# Minibinder against *Flavonifractor* riboflavin kinase: substitutions at the interface

The target was riboflavin kinase from *Flavonifractor*, possibly one domain of it. Riboflavin kinases convert riboflavin (vitamin B2) to FMN.

Target sequence: MDKANGDAPFIPLYGTAVPGAGLGRLAGLPAVGLRLHRGQAAPEPGVYAAEILLGGRRLCGLAHIAPGGGAPSIELLFFHGGEAPCGEAVELRLRQRLRRCQPFDNLPLLSAQLRLDCLSAQSFWGISPGSPRLSMESAGRRAVVGMQAIPLSEKEFGVLYLLYTHPDVPITKEQIYEAVWRAPSNHCLHAVENTVFQIRRRLRPHAGGHDFIRTVAGLGYQFNPG

The starting design was a 94-residue minibinder.

Starting sequence: MSEEELLAAEVAANPPVRGIIQLAKQLRPENWEKFLRQVAEGLERLYGNNPEARRRVREELKSFNDVESREEAEILELLREHAEEVFRERRRRR

Modelled complex:
């Protein structure tokens, strides 16, 4: 367990996904806006490394928080690539402020700074810049790598999704089997191994040599975000 | 076309009016007019040749009233002014 990331303070905020303002396009990342639910203290403006909990998924990203007339203007940028479904409930966990807000003379300067912010956030998360990114689409049981949507079988989706939503720890083959097959494993772990093999095979043509699943010898598997 | 104009065209391509307002707020106020003129020019390039799309964009700008401050209202009025100017100029040329 990486104590630097797991022990960092966070500021939990709750809201609803809304259309973004366009910062994602300037940064070259998928993005969604966030409308905070009433009754919460407004967070201090800034750009933050942030965890985003959305649809049962935990995503690592960046939160841009600017002051508004009544409520803050919040846009969430995702390093894993993600669905940006408006209307979904979101939990936002601010992990570290990377900088304060500042005015800019023009869009190119804003875009350049957002790209630097993304590098800082990726460094906080231990993500290699320029690696392919993976997100998951529940509605179609697909993995999205870059611009490619890759259909997965029910078990393939279940295994990858379990790893994807719990990236901080290895998950044993027994735990994977029981969670995805919804039955005791009874030491029948070959099904998990075969499913992981098929996931790797399906993702390989799109991953540029990167393997989104790390084998942890003697234990099981862990999501490898790239 | 300059990088600034290309980025403004990207802003114009698919944002709600609220998005344009929020991006302008990231800029120094003395640069709002230049930014909003460039966005308006982007709107004209994308929609000026399509009368139905142009009508929708003009109605969206006219009917938008979800502003939360004097600052946002000022930005919206500048955007409206420049959009009307560029759409009026295009009609005269046609």
């Amino acid at each position: 367990m990486d104590k630097a990331n797991g022990d960092a303070p966070f500021i939990p905020l709750y809201g609803t996904a809304v259309p973004g303002a366009g910062l994602g396009r300037l940064a070259g990342l998928p993005a969604v806006g966030l409308r905070l639910h009433r009754g919460q203290a407004a967070p201090e403006p800034g750009v933050y490394a942030a965890e985003i909990l959305l649809g049962g998924r935990r995503l690592c990203g960046l939160a841009h928080i600017a002051p508004g007339g009544g409520a803050p203007s919040i846009e969430l940028l995702f390093f894993h690539g993600g669905e940006a479904p408006c209307g979904e409930a979101v939990e936002l966990r601010l992990r570290q402020r990377l900088r304060r807000c500042q005015p800019f003379d023009n869009l190119p300067l804003l875009s350049a700074q957002l790209r630097l912010d993304c590098l800082s956030a990726q460094s906080f998360w231990g993500i290699s810049p320029g690696s392919p990114r993976l997100s998951m689409e529940s509605a179609g049981r697909r993995a999205v790598v870059g611009m490619q949507a890759i259909p997965l079988s029910e078990k393939e989706f279940g295994v990858l999704y379990l790893l994807y939503t719990h990236p901080d720890v290895p998950i044993t083959k027994e735990q994977i089997y029981e969670a995805v097959w919804r039955a005791p494993s009874n030491h029948c772990l070959h099904a998990v191994e075969n499913t992981v093999f098929q996931i790797r095979r399906r993702l390989r043509p799109h991953a540029g040599g990167h393997d989104f699943i790390r084998t942890v010898a003697g234990l099981g598997y862990q999501f490898n975000p790239g | 076309m300059s990088e600034e104009e290309l980025l403004a065209a990207e802003v114009a391509a698919n944002p709600p009016v609220r998005g344009i307002i929020q991006l302008a707020k990231q800029l120094r106020p003395e640069n709002w007019e230049k930014f909003l003129r460039q966005v308006a020019e982007g709107l004209e390039r994308l929609y000026g040749n399509n009368p139905e799309a142009r009508r929708r964009v003009r109605e969206e700008l006219k009917s938008f009233n979800d502003v939360e401050s004097r600052e946002e209202a000022e930005i919206l009025e500048l955007l409206r002014e420049h959009a009307e100017e560029v759409f009026r100029e295009r009609r005269r040329r046609r």

The structures and the binding calls here all came from prediction; nothing was measured.

In the starting model, three binder helices and the loop after the second met the target. On helix 1, E3, E4 and L7 lay against the target's P108, and L7 also reached the target's L26 and L107. On helix 2, L23 touched the target's A21 and L23, while Q22 touched A21 and hydrogen-bonded to S73. Q26 and R28 paired backbone to backbone with the target's F104, and R28 also formed a salt bridge with D105. L27 sat against F104 and N106. On helix 3, the N31 side chain hydrogen-bonded to the backbone of D105, and F35 met L107. The site therefore mixed a greasy patch (L23, L26, L107, P108, L110) with a polar loop (Q102 to N106) and exposed arginines (R25, R201).

## 1. P15L

P15 sat in the loop after helix 1 and had no steady contact with the target. The substitution put leucine there. The mutant was a better predicted binder than the starting design and became the parent sequence. L15 now rested against the target's G22 and R25. A likely reason is that leucine's longer nonpolar side chain covered a surface that proline had left open.

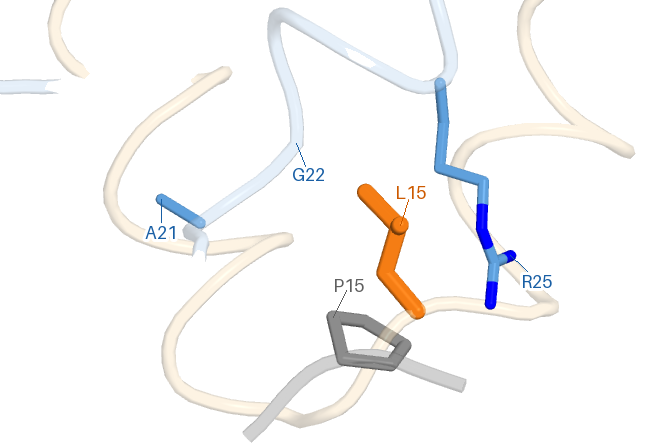
P15L beside the target's A21, G22 and R25, with the old side chain in gray, the new one in orange and target residues in blue. In every panel, a dashed line is a polar contact in that particular model; only those that persist from model to model count as bonds in the text.

## 2. E4K and L27K

Two substitutions were made together. E4, on helix 1, touched the target's P108; L27, in the loop after helix 2, sat against F104 and N106. Both became lysine. Predicted binding was greatly reduced, and the parent sequence stayed. The model gave no reliable placement for the mutant, so its contacts cannot be read. Lysine at 27 would put a charge where a nonpolar side chain had been, and at 4 it reverses a charge; either could have hurt, and the pair does not separate them.

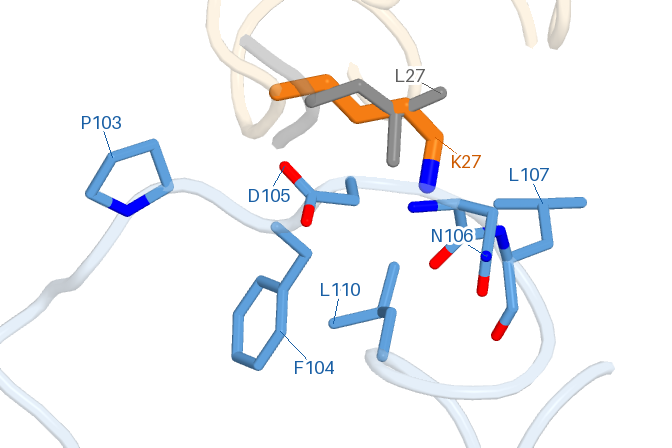
L27K laid onto the earlier design's pose, near the target's P103, F104, D105, N106, L107 and L110.

## 3. A8S

A8, on helix 1, lay against the target's L107 and P108. Serine is nearly the same size but carries a hydroxyl. The mutant underperformed the parent sequence in silico and was not kept. S8 touched the same two residues, and the binder's V11 picked up M147. Since contact was not lost, the likelier cause is polarity: a hydroxyl gains little against leucine and proline.

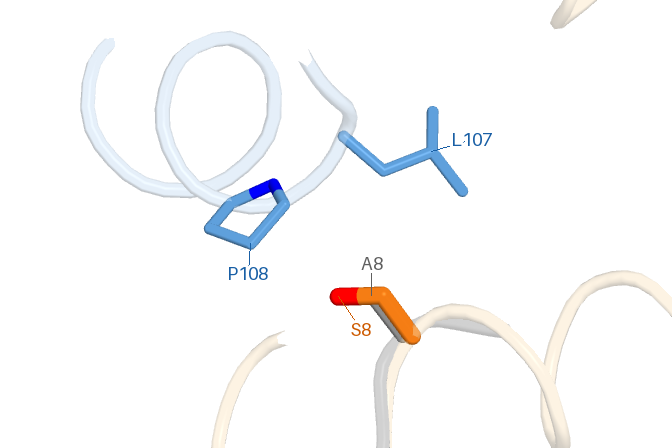
A8S beside the target's L107 and P108, with the old binder laid onto the new pose.

## 4. R28L

R28, in the loop after helix 2, touched the target's P103, shared a backbone hydrogen bond with F104 and formed a salt bridge with D105. Leucine replaced it. The substitution was predicted to weaken binding, so R28 stayed in the parent. L28 kept the backbone bond and touched P103, F104 and D105, but it had no charge to offer the aspartate. Loss of that salt bridge is the probable reason.

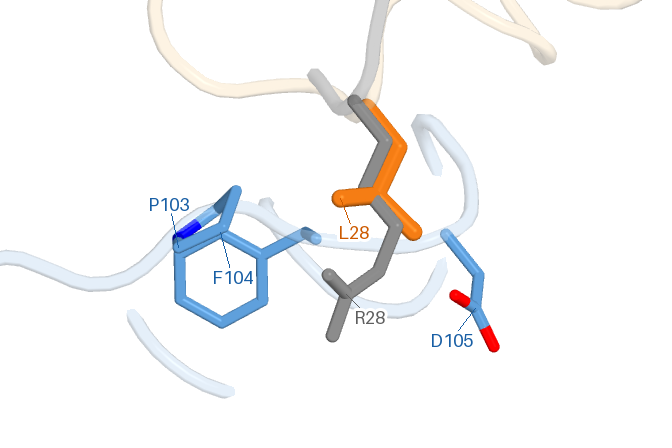
R28L beside the target's P103, F104 and D105.

## 5. L23F and K25F

Both positions are on helix 2. The binder's L23 sat against the target's L26 and L107, while K25 only grazed S73. Both became phenylalanine. The predicted effect was strongly negative, and the parent sequence was unchanged. Yet F23 touched more of the target (L23, L26, L107 and L110), and F25 reached P67. The contacts do not explain the drop, and the pair cannot show which phenylalanine was responsible.

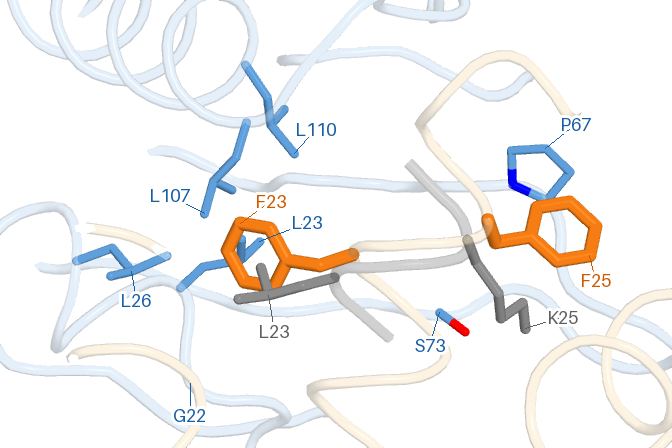
L23F and K25F beside the target's G22, L23, L26, P67, S73, L107 and L110.

## 6. A13E

A13, near the end of helix 1, had no steady contact with the target. Glutamate took its place. Predicted binding was improved, and the mutant became the new parent sequence. E13 formed a salt bridge with the target's R201. The binder also shifted: L7 regained L107, E3 met P108 and E4 met N106, while A8 lost its contacts with L107 and P108. The new pairing of opposite charges is the simplest explanation, though the shift may have contributed.

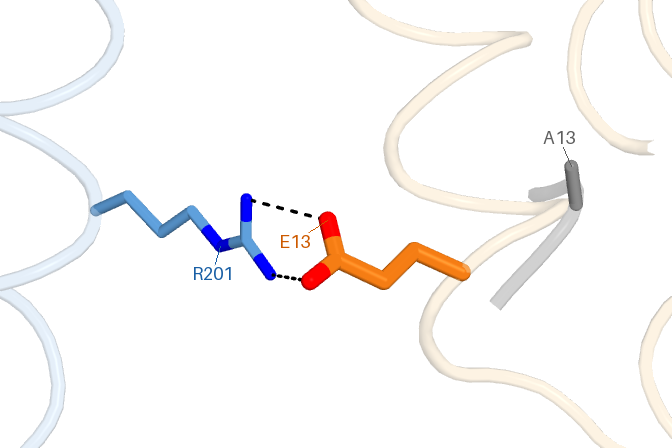
A13E beside the target's R201, with the old binder laid onto the new pose.

## 7. L23I

In the new parent, the binder's L23 touched the target's L23, L26 and L107. Isoleucine has the same size and greasiness but branches closer to the backbone. Predicted binding was essentially unchanged, and the parent sequence was retained. I23 exchanged L107 for L110 and kept the target's L23 and L26. One nonpolar side chain seems to have substituted for the other.

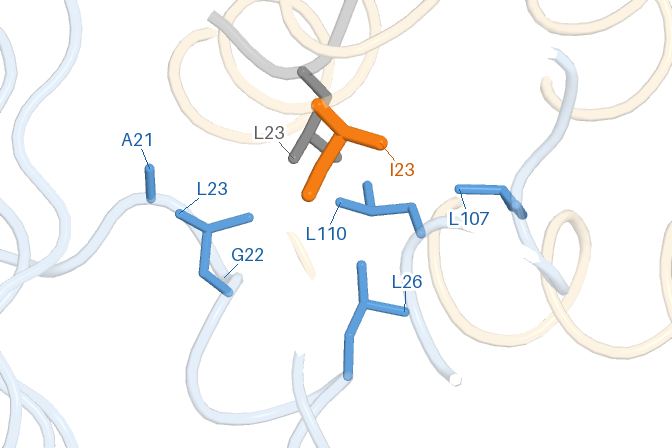
L23I beside the target's A21, G22, L23, L26, L107 and L110.

## 8. F35S

F35, on helix 3, lay against the target's L107. Serine is much smaller and polar. The mutant was a poorer predicted binder, and F35 remained in the parent. S35 had no steady contact with the target. The pose moved, and some contacts appeared elsewhere: N14's backbone hydrogen-bonded to R25, and Q26 hydrogen-bonded to H64. These evidently did not compensate in the prediction, probably because the nonpolar contact with L107 was gone.

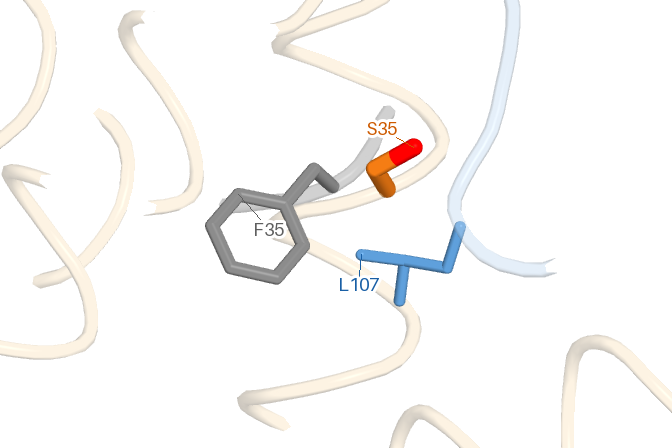
F35S beside the target's L107.

## 9. L27F and F35L

This mutant changed two nonpolar residues for other nonpolar ones. L27 touched the target's F104 and N106, and F35 touched L107. It was a far poorer predicted binder than the parent sequence, which stayed in place. F27 spread over F104, D105, N106, L107 and L110, and L35 still met L107. However, N31 lost its hydrogen bond to the backbone of D105. That loss may have mattered, but the two substitutions cannot be told apart.

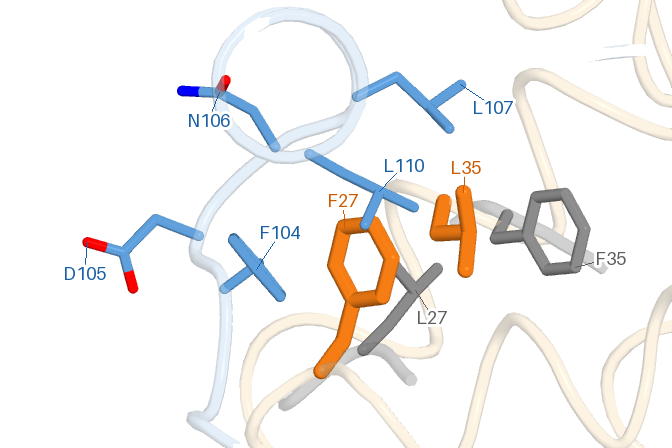
L27F and F35L beside the target's F104, D105, N106, L107 and L110.

## 10. E4V

E4 now touched the target's N106 and P108. Valine removed its charge and shortened the side chain. In silico, the mutant underperformed the parent sequence by a wide margin, so E4 was kept. V4 met the same two residues, so the listed contacts do not account for the size of the drop. Loss of the negative charge is a possible cause, one that would also fit the earlier lysine mutant.

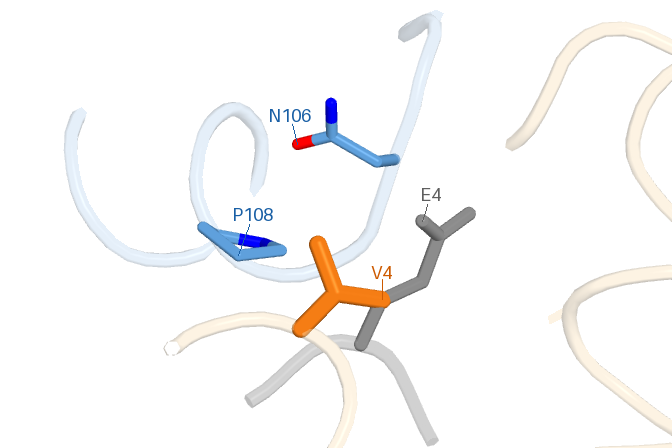
E4V beside the target's N106 and P108.

## 11. E3D

E3, at the start of helix 1, rested against the target's P108. Aspartate keeps the charge on a shorter side chain. The predicted effect was close to nil, and the parent sequence was left as it was. D3 only just reached P108, which suggests that this contact contributes little by itself.

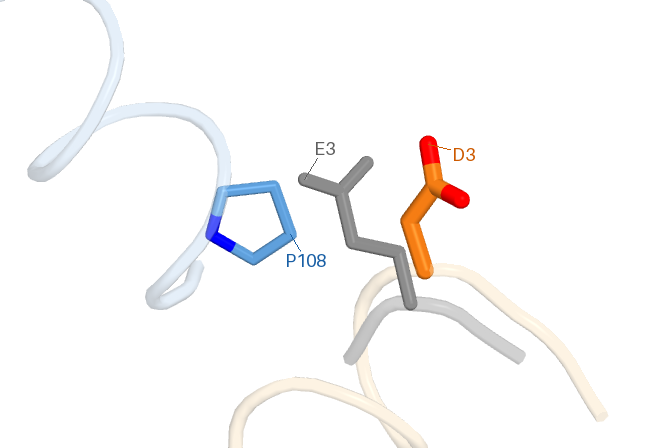
E3D beside the target's P108.

## 12. E3V and N14Y

Both substitutions were on helix 1. E3 touched the target's P108, and N14 touched R25. They became valine and tyrosine. The pair was predicted to weaken binding, and neither was carried forward. V3 still met P108 and Y14 still met R25, so the contacts give no clear reason, and the blame cannot be divided.

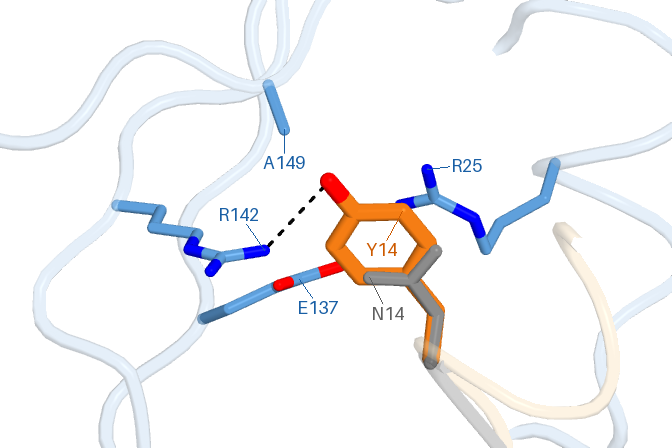
N14Y beside the target's R25, E137, R142 and A149, with the old binder laid onto the new pose.

## 13. E10D and G19E

E10, on helix 1, formed a salt bridge with the target's R204. G19, on helix 2, barely met A21. They became aspartate and glutamate. The mutant outperformed its parent in silico and became the parent sequence. D10 now paired with R25 instead of R204. E19 lay along G20, A21 and G22, and its side chain hydrogen-bonded to the backbone of G22. A side chain where glycine had none probably helped, but the gain belongs to the pair.

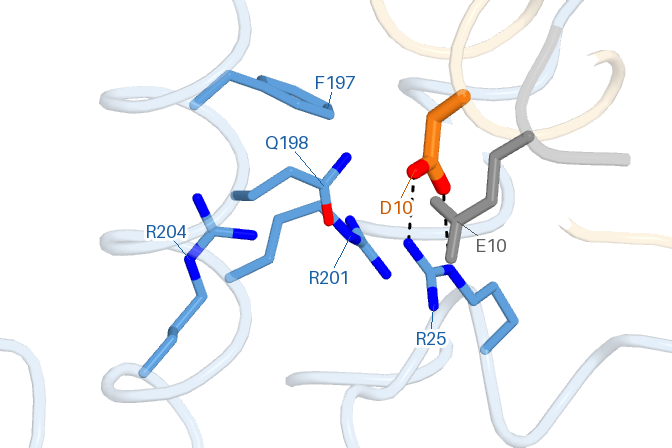
E10D beside the target's R25, F197, Q198, R201 and R204.

## 14. E3L

E3 again rested against the target's P108. Leucine is nonpolar and similar in length. Predicted binding was reduced, and E3 stayed. L3 kept the contact with P108, but D10 lost its salt bridge with R25, N14 and L15 moved off that arginine, and E19 paired with it instead. Greater greasiness at position 3 did not pay, perhaps because an acid suits this position better.

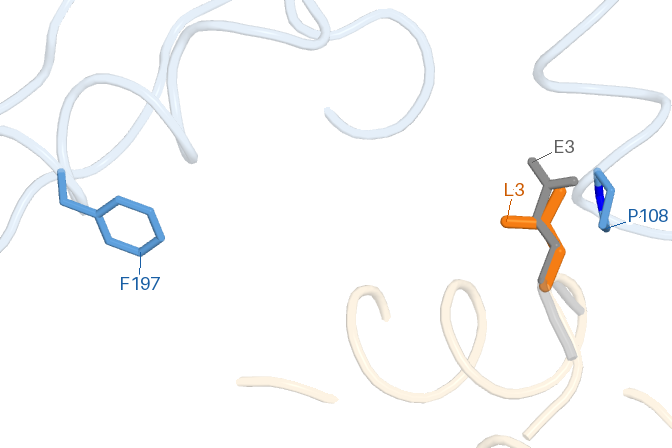
E3L beside the target's P108 and F197.

## 15. L27Q

L27 still sat against the target's F104 and N106. Glutamine is similar in length but polar. The mutant was predicted to bind far more weakly, and the parent sequence stood. No trustworthy placement came out of the model, so the new contacts are unknown. The likely reason is that a polar amide replaced a nonpolar side chain beside F104.

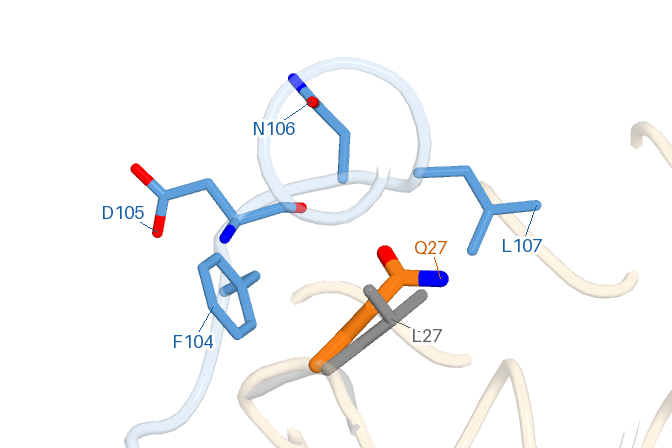
L27Q laid onto the earlier design's pose, near the target's F104, D105, N106 and L107.

## The final design

The overall best was the parent sequence from mutant 13, carrying P15L, A13E, E10D and G19E. It was a far better predicted binder than the starting design.

Final sequence: MSEEELLAADVAENLPVREIIQLAKQLRPENWEKFLRQVAEGLERLYGNNPEARRRVREELKSFNDVESREEAEILELLREHAEEVFRERRRRR

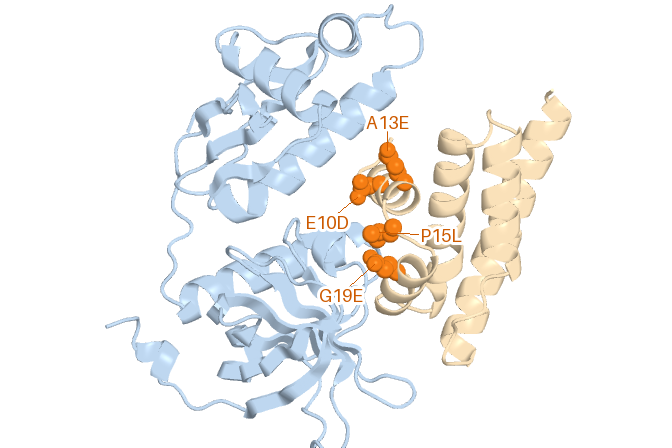
The whole final complex, with the target in pale blue, the binder in pale orange and the side chains that differ from the start as orange spheres.

## What this target wants from a binder

The predictions favor a nonpolar core with charges placed around it. At position 27, beside the target's F104 and N106, they favor leucine: glutamine alone was heavily penalized, and lysine and phenylalanine fared badly in pairs. Position 23 accepts leucine or isoleucine against the target's leucines. Position 35 favors phenylalanine over serine near L107; leucine there was tried only alongside L27F. Position 8 favors alanine over serine.

Around that core, the predictions favor charges that answer the target's own. R28 suits D105. An acid at 13 was favored when it met R201, although that contact is not among those listed for the final model. Aspartate at 10 and glutamate at 19, near R25 and the G20 to G22 loop, were favored as a pair. Positions 3 and 4 are best left acidic, since valine at 4 and leucine at 3 each lowered the prediction. Leucine at 15 is favored over proline, adding cover over R25.

What to avoid is polarity in the greasy contacts, loss of the charge facing D105, and the assumption that more contact means better binding: several mutants kept or gained contacts and were still predicted to be worse.